Substitutions in a minibinder against the CH domain of Ras guanine nucleotide exchange factor P

The target is the calponin-homology (CH) domain of Ras guanine nucleotide exchange factor P from Dictyostelium discoideum.

Target sequence: FIIDNQVLDWIFNQTKTKISKPICESLKNGVALCKIINLIKPNTIKKINLNSSIFSYRENLTNFTKGCESIGMTEDMSRFQELVFEDKESAVLQLLYSLMKFSE

Starting binder: SPPTLKELQNRLMKNMKRLRRRLLAAANGESVAAADAIGDDDEDDTGEELTPTGYAIDDAVMAVYDKEMKVIKAAVDAAEQ

Modelled complex:
Amino acid sequence: FIIDNQVLDWIFNQTKTKISKPICESLKNGVALCKIINLIKPNTIKKINLNSSIFSYRENLTNFTKGCESIGMTEDMSRFQELVFEDKESAVLQLLYSLMKFSE
Amino acid sequence: SPPTLKELQNRLMKNMKRLRRRLLAAANGESVAAADAIGDDDEDDTGEELTPTGYAIDDAVMAVYDKEMKVIKAAVDAAEQ
Repeated sequence: FIIDNQVLDWIFNQTKTKISKPICESLKNGVALCKIINLIKPNTIKKINLNSSIFSYRENLTNFTKGCESIGMTEDMSRFQELVFEDKESAVLQLLYSLMKFSE
Repeated sequence: SPPTLKELQNRLMKNMKRLRRRLLAAANGESVAAADAIGDDDEDDTGEELTPTGYAIDDAVMAVYDKEMKVIKAAVDAAEQ
């Protein structure tokens, strides 16, 4: 879909992180997503974990969704991290599209 | 009002971070009470790769998380009926 390209371009433009296919695998560590929140509202996410453990990935993704709430986003992001781990690409990109539109 | 899925998920993650700190302290022969006193936020350098024990602990903690999240999701879905 055209939404997929807009979201991926937006992430690259914001973070200089190229999101390669598979998209959910590239987003799984949560690092780019946490950086996006801090660009929208500085100092929102205090810690971005760079360790390559599944626990670290889930911590980053939990902080990302808490960050979405903190900046005032009303879209329900509570299932976001499970969608990432289940490789639900379209659902993940639609939620990120909502974030992109919120940030405009 | 009843807690949302988001609130329960955040609470669970906080509990898993505490469990992780306790297990790491125990594995290192350190005080579990001191590990309990550490706040959730820190400025740790996280670019360093974990030890095999660290990965085993993270795997164990995530198994608990996954089990508890299934229970939480089922309870929330049932309440929304």

All structures and binding outcomes here are computed predictions, not measurements.

Problem 1. Consider A26I/D58A in the starting binder, the first parent sequence. Binder A26 in helix 1 has no steady target contact; D58 in helix 3 hydrogen-bonds to target S53 and rests against target F55. Does the pair raise, lower, or preserve predicted binding?

Solution. It lowers it, and no reliable complex emerges. Losing the hydrogen bond is a plausible cause, though this round does not separate the substitutions.

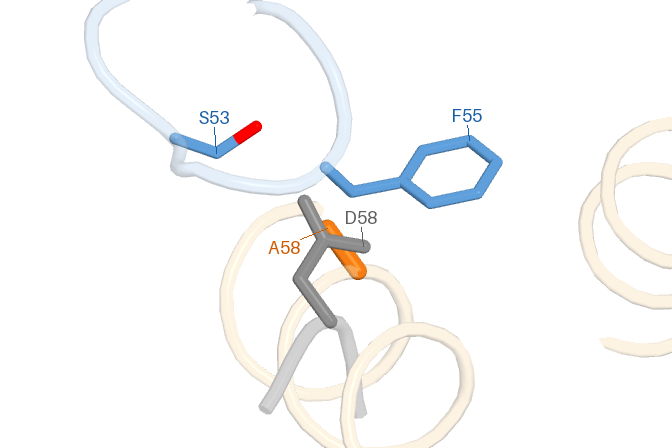
D58A near target S53 and F55, with the old side chain gray, the new one orange and target residues blue. Throughout, dashed lines are the polar contacts of just the one model drawn; the text goes by what most predictions agree on, which may be fewer bonds.

Problem 2. Binder R20 in helix 1 lies against target F55. Does R20V compromise predicted recognition?

Solution. Yes, severely, leaving the binder's placement uncertain. Valine is probably too short to cover the aromatic ring as arginine does.

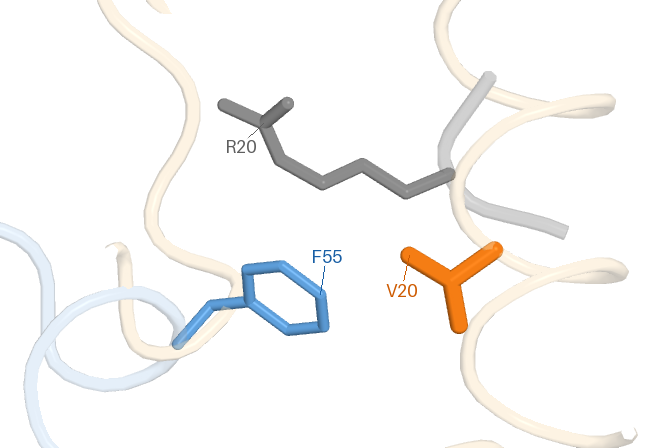
R20V laid onto the parent's pose, beside target F55.

Problem 3. D58F puts an aromatic ring where the binder's aspartate meets target S53 and F55. Is predicted binding enhanced?

Solution. No, it is diminished, with no dependable pose. Any ring stacking apparently fails to replace the aspartate's hydrogen bond.

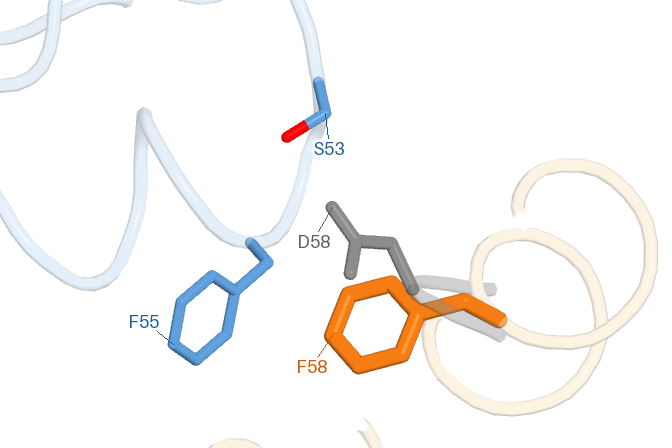
D58F beside target S53 and F55.

Problem 4. D58W replaces the same partner of target S53 and F55 with tryptophan. Is modelled affinity enhanced over the parent sequence?

Solution. No, it is greatly diminished, and the complex is uncertain. The bulky indole cannot accept the hydrogen bond and may also crowd the site.

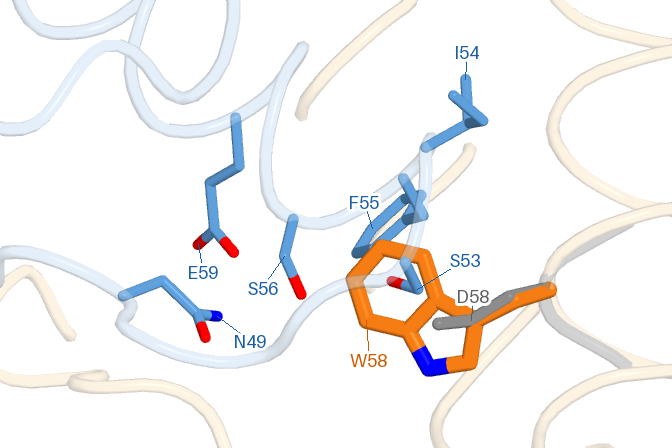
D58W laid onto the parent's pose, near target S53, I54, F55 and S56.

Problem 5. Binder D77 in helix 3 forms a salt bridge with target R79. Is predicted binding stronger or weaker with D77N?

Solution. Neither; it is about equal, and the parent sequence stays. N77 has no steady contact, and binder L5 and Q9 let go of target S78. The salt bridge appears dispensable.

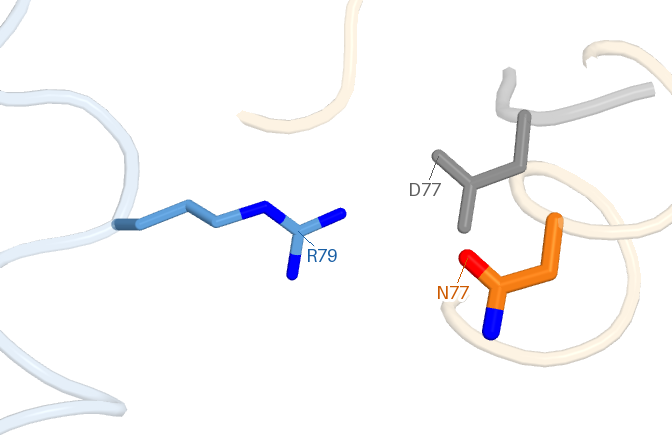
D77N beside target R79.

Problem 6. In binder helix 1, Q9 hydrogen-bonds to the backbone of target S78, and N10 touches target K66. Binder loop residue T46 grazes target K47 through L50. Does Q9L/N10D/T46D improve predicted binding?

Solution. No, it makes it far worse, with no trustworthy pose. Leucine's side chain cannot hydrogen-bond, which may contribute, but either new charge could also be responsible.

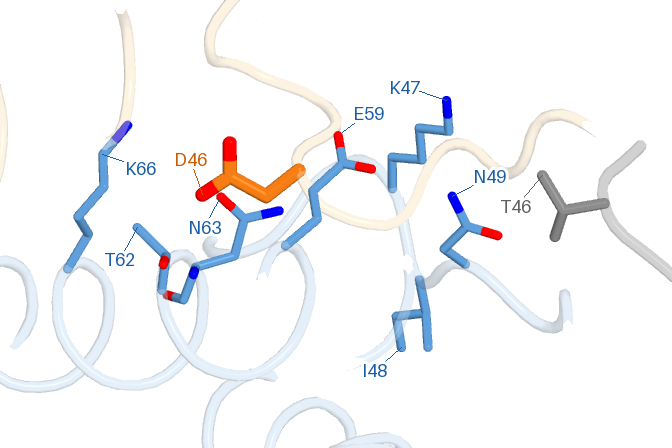
T46D laid onto the parent's pose, near target K47, I48, N49 and E59.

Problem 7. Consider M13Q/M16I/L50Y. In binder helix 1, M13 nestles against target F55, R58 and E59, while M16 brushes target F55. Binder loop residue L50 meets target N51. Is predicted binding raised, lowered, or preserved?

Solution. It is lowered sharply, and the binder cannot be placed reliably. Making the central methionine polar is a reasonable suspect, although its effect is not isolated.

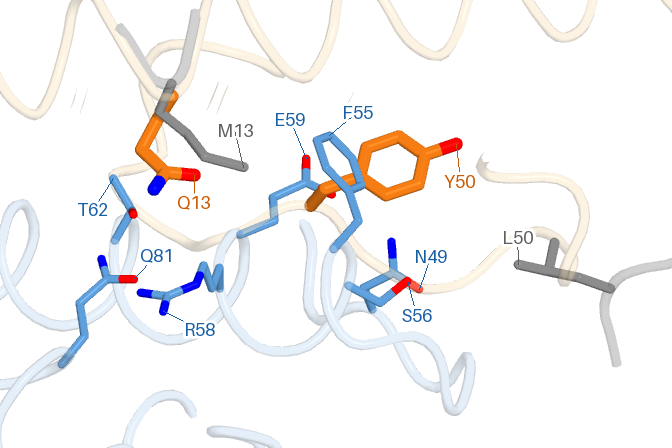
M13Q/L50Y laid onto the parent's pose, near target N49, F55, R58 and E59.

Problem 8. Binder L5 in helix 1 sits against target S78 and R79. Does L5Y compromise predicted recognition?

Solution. No, it improves, and L5Y enters the parent sequence. Y5 keeps the same partners, perhaps offering them a broader surface. Binder D45, Y65 and E80 gain contacts with target K47, Q81 and R79, respectively, while binder Q9 loses its hydrogen bond to target S78.

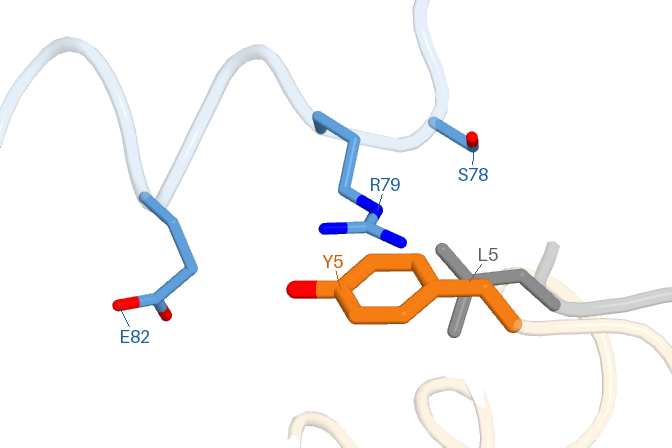
L5Y beside target S78, R79 and E82.

Problem 9. Binder M16 skims target F55, the binder's loop residue D42 has no steady partner, and binder D77 pairs with target R79. Is predicted binding enhanced by M16L/D42E/D77W?

Solution. No, it is much diminished, with no reliable pose. Since D77N was tolerated, the lost charge alone seems an unlikely cause; tryptophan's bulk or the other substitutions may matter more.

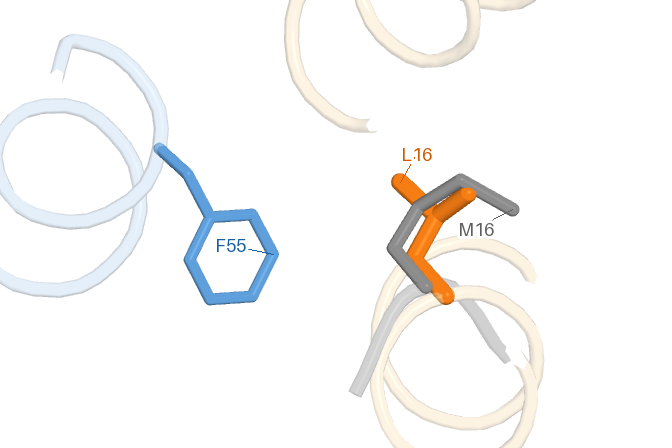
M16L laid onto the parent's pose, beside target F55.

Problem 10. Binder loop residue D45 forms a salt bridge with target K47 but lies near the like-charged target E59. Binder Y55 in helix 3 touches target S53. Does D45E/Y55E show enhanced modelled affinity?

Solution. No, it is diminished. E45 only grazes target K47, and E55 has no steady contact, suggesting a looser hold on the target's loop.

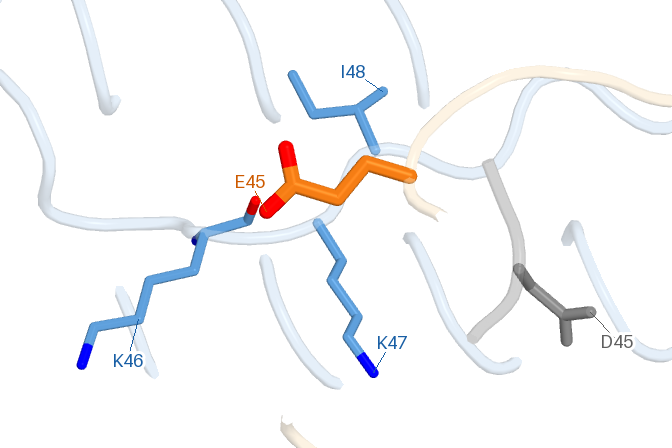
D45E with the parent laid onto the new pose, near target K46, K47 and I48.

Problem 11. D58N puts an amide in place of the binder carboxylate facing target S53 and F55. Is predicted binding stronger or weaker?

Solution. Far weaker, with an uncertain pose. Asparagine has nearly the same shape and can hydrogen-bond, so the position seems to need the carboxylate itself, which alanine, phenylalanine and tryptophan also lack.

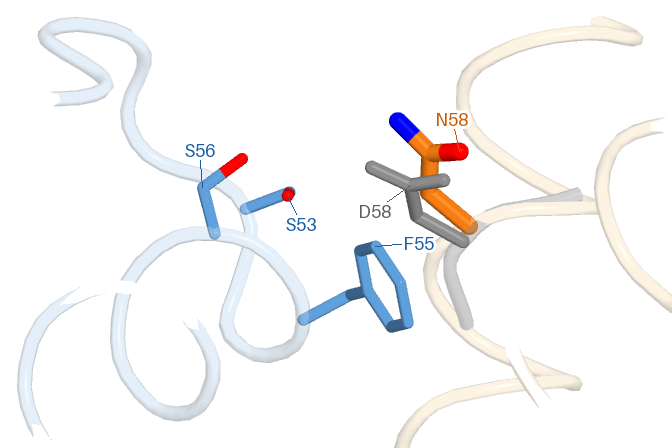
D58N laid onto the parent's pose, near target S53, F55 and S56.

Problem 12. Binder L50 leans on target N51, and binder Y55 on target S53. Does L50V/Y55K improve predicted binding?

Solution. No, it becomes far worse. Neither new residue keeps a steady contact, and binder Y65 loses its hydrogen bond to target Q81. Leucine's reach and tyrosine's flat ring probably fit this target loop better.

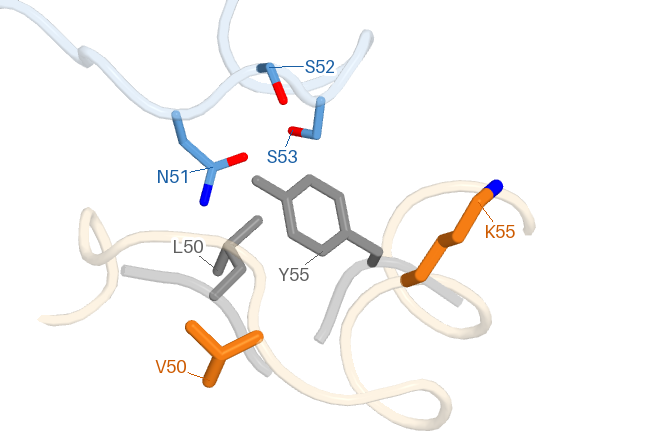
L50V/Y55K near target N51, S52 and S53.

Problem 13. Consider L12N/D44E. Binder L12 in helix 1 has no steady target contact, and binder loop residue D44 forms a salt bridge with target K47. Does the pair raise, lower, or preserve predicted binding?

Solution. It raises it, and both join the parent sequence. Neither new residue steadily touches the target. Binder M16 and K17 settle against target F55 and E59, respectively, but other interactions vanish, so the contacts do not clearly explain the gain.

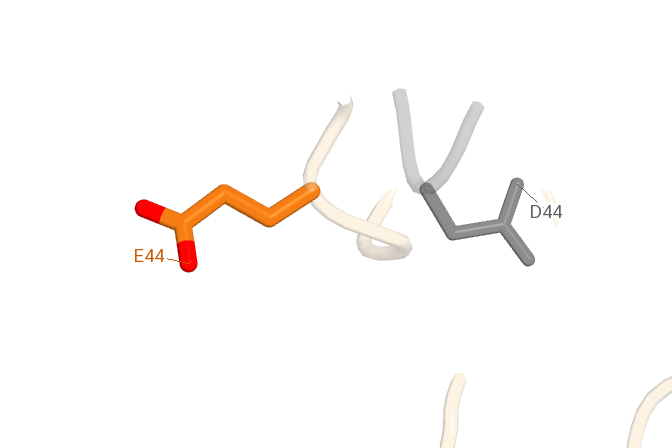
D44E with the parent laid onto the new pose and no target residue close enough to draw.

Problem 14. Binder loop residue E43 forms a salt bridge with target K47 and lies near target E59. Does E43S compromise predicted recognition?

Solution. Yes, it does. S43 only brushes target K47, and binder M62 leaves target F55. Despite new salt bridges elsewhere, the attraction to this lysine seems worth keeping.

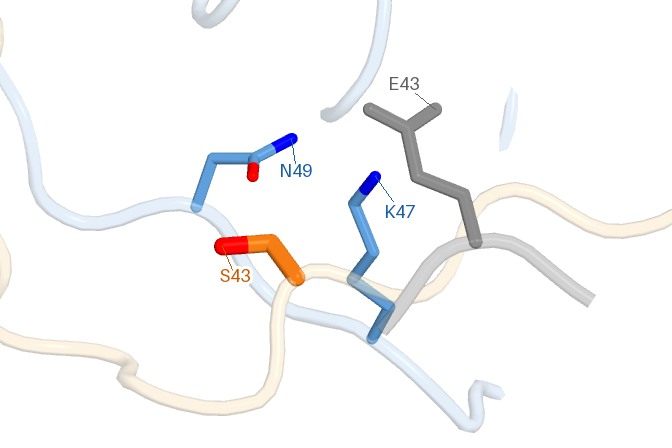
E43S with the parent laid onto the new pose, near target K47 and N49.

Problem 15. Binder K6 in helix 1 pairs with target E69 and touches target S78; binder Y55 covers target S52 and S53. Is predicted binding enhanced by K6M/Y55N?

Solution. No, it is diminished. M6 touches target T65 and S78 but cannot form the salt bridge, and N55 has no steady partner. Either loss could explain the decline.

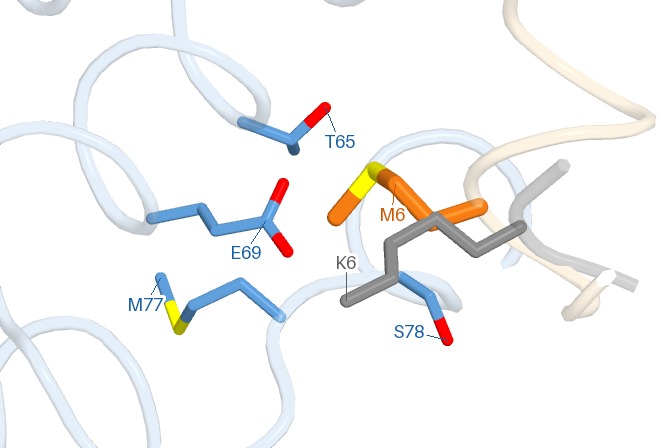
K6M near target T65, E69, M77 and S78.

Problem 16. Binder E43 pairs with target K47, binder Y55 covers target S52 and S53, and binder D58 hydrogen-bonds to target S53. Does E43K/Y55W/D58T show enhanced modelled affinity?

Solution. No, it is greatly diminished, without a dependable complex. Earlier rounds suggest that both lost carboxylates matter, and K43 may repel target K47.

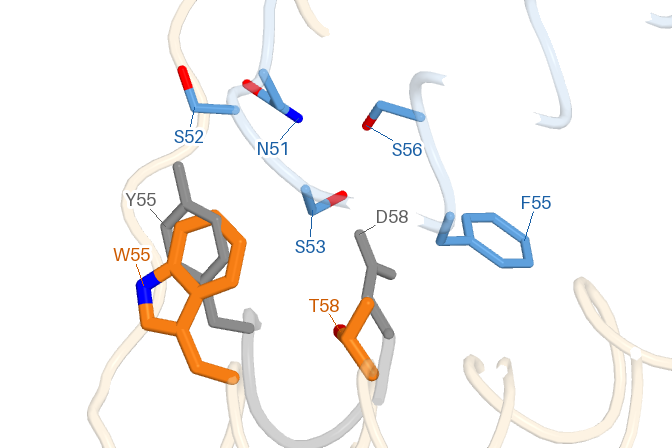
Y55W/D58T near target N51, S52, S53 and F55.

Problem 17. In the binder's loop, D45 touches target K47 and E49 grazes target N51. Binder Y65 in helix 3 lies against target R58. Is predicted binding stronger or weaker with D45G/E49K/Y65W?

Solution. Stronger, and all three enter the parent sequence. G45 forms backbone-to-backbone hydrogen bonds with target K46 and I48, as binder T46 does with target L50. W65 spans target R58 and Q81, while K49 still only grazes target N51. Glycine's flexibility may let the backbones align, and the larger ring may help, but no substitution is isolated.

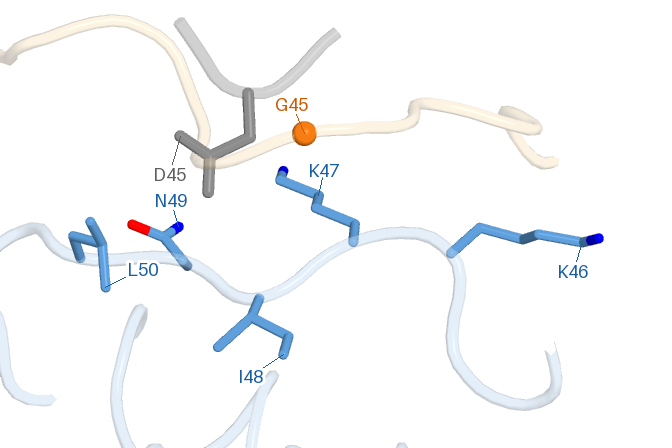
D45G alongside target K46 through L50.

Problem 18. Binder Q9 touches target Q81, binder R20 meets target F55, and binder W65 spans target R58 and Q81. Does Q9T/R20I/W65E improve predicted binding?

Solution. No, it becomes far worse, and the pose is unreliable. Shortening R20 echoes round 2, and removing the indole probably adds to the cost.

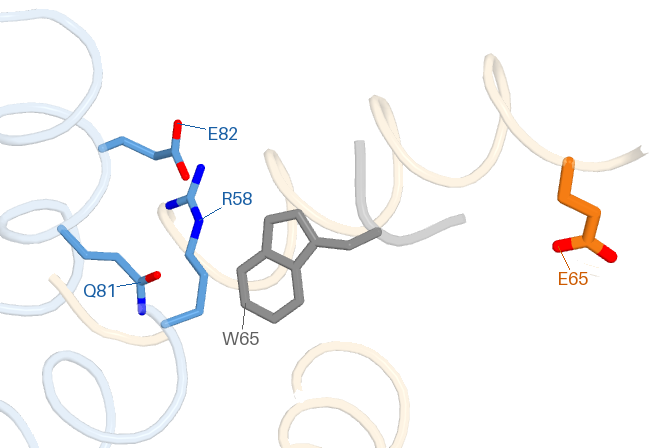
W65E laid onto the parent's pose, near target R58, Q81 and E82.

The best design comes from round 17. It carries L5Y/L12N/D44E/D45G/E49K/Y65W, has a confidently modelled interface, and is predicted to bind far better than the start.

Final binder: SPPTYKELQNRNMKNMKRLRRRLLAAANGESVAAADAIGDDDEEGTGEKLTPTGYAIDDAVMAVWDKEMKVIKAAVDAAEQ

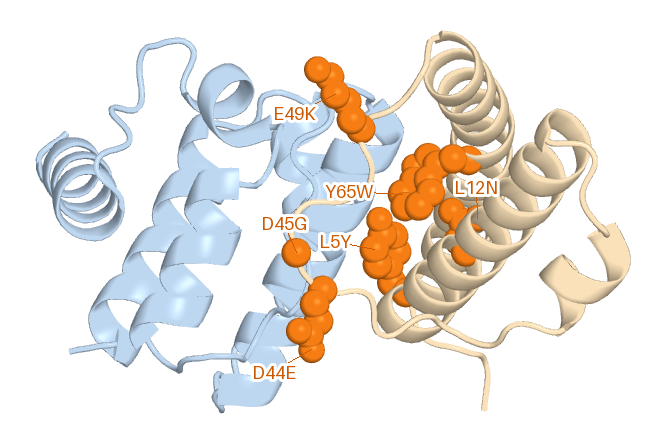
The final complex, with the target pale blue, the binder pale orange and side chains that differ from the start as orange spheres.

The predictions favor a binder that surrounds target F55 with nonpolar M13, V61 and M62 and the long side chain of R20, while aspartate at 58 hydrogen-bonds to target S53. They favor aromatic binder residues around this core: Y5 at target S78 and R79, Y55 at target S52 and S53, and W65 at target R58 and Q81. The preferred binder loop pairs its backbone with the target's, with glycine at 45 and leucine at 50. Complementary charges complete the fit, with binder E43, K6 and K17 facing target K47, E69 and E59, respectively.

In the binder, the predictions argue against replacing D58, putting a short branched residue at 20, or removing the charge at 43. Polar replacements for M13 or Y55 also look unfavorable, though that evidence comes only from combined substitutions.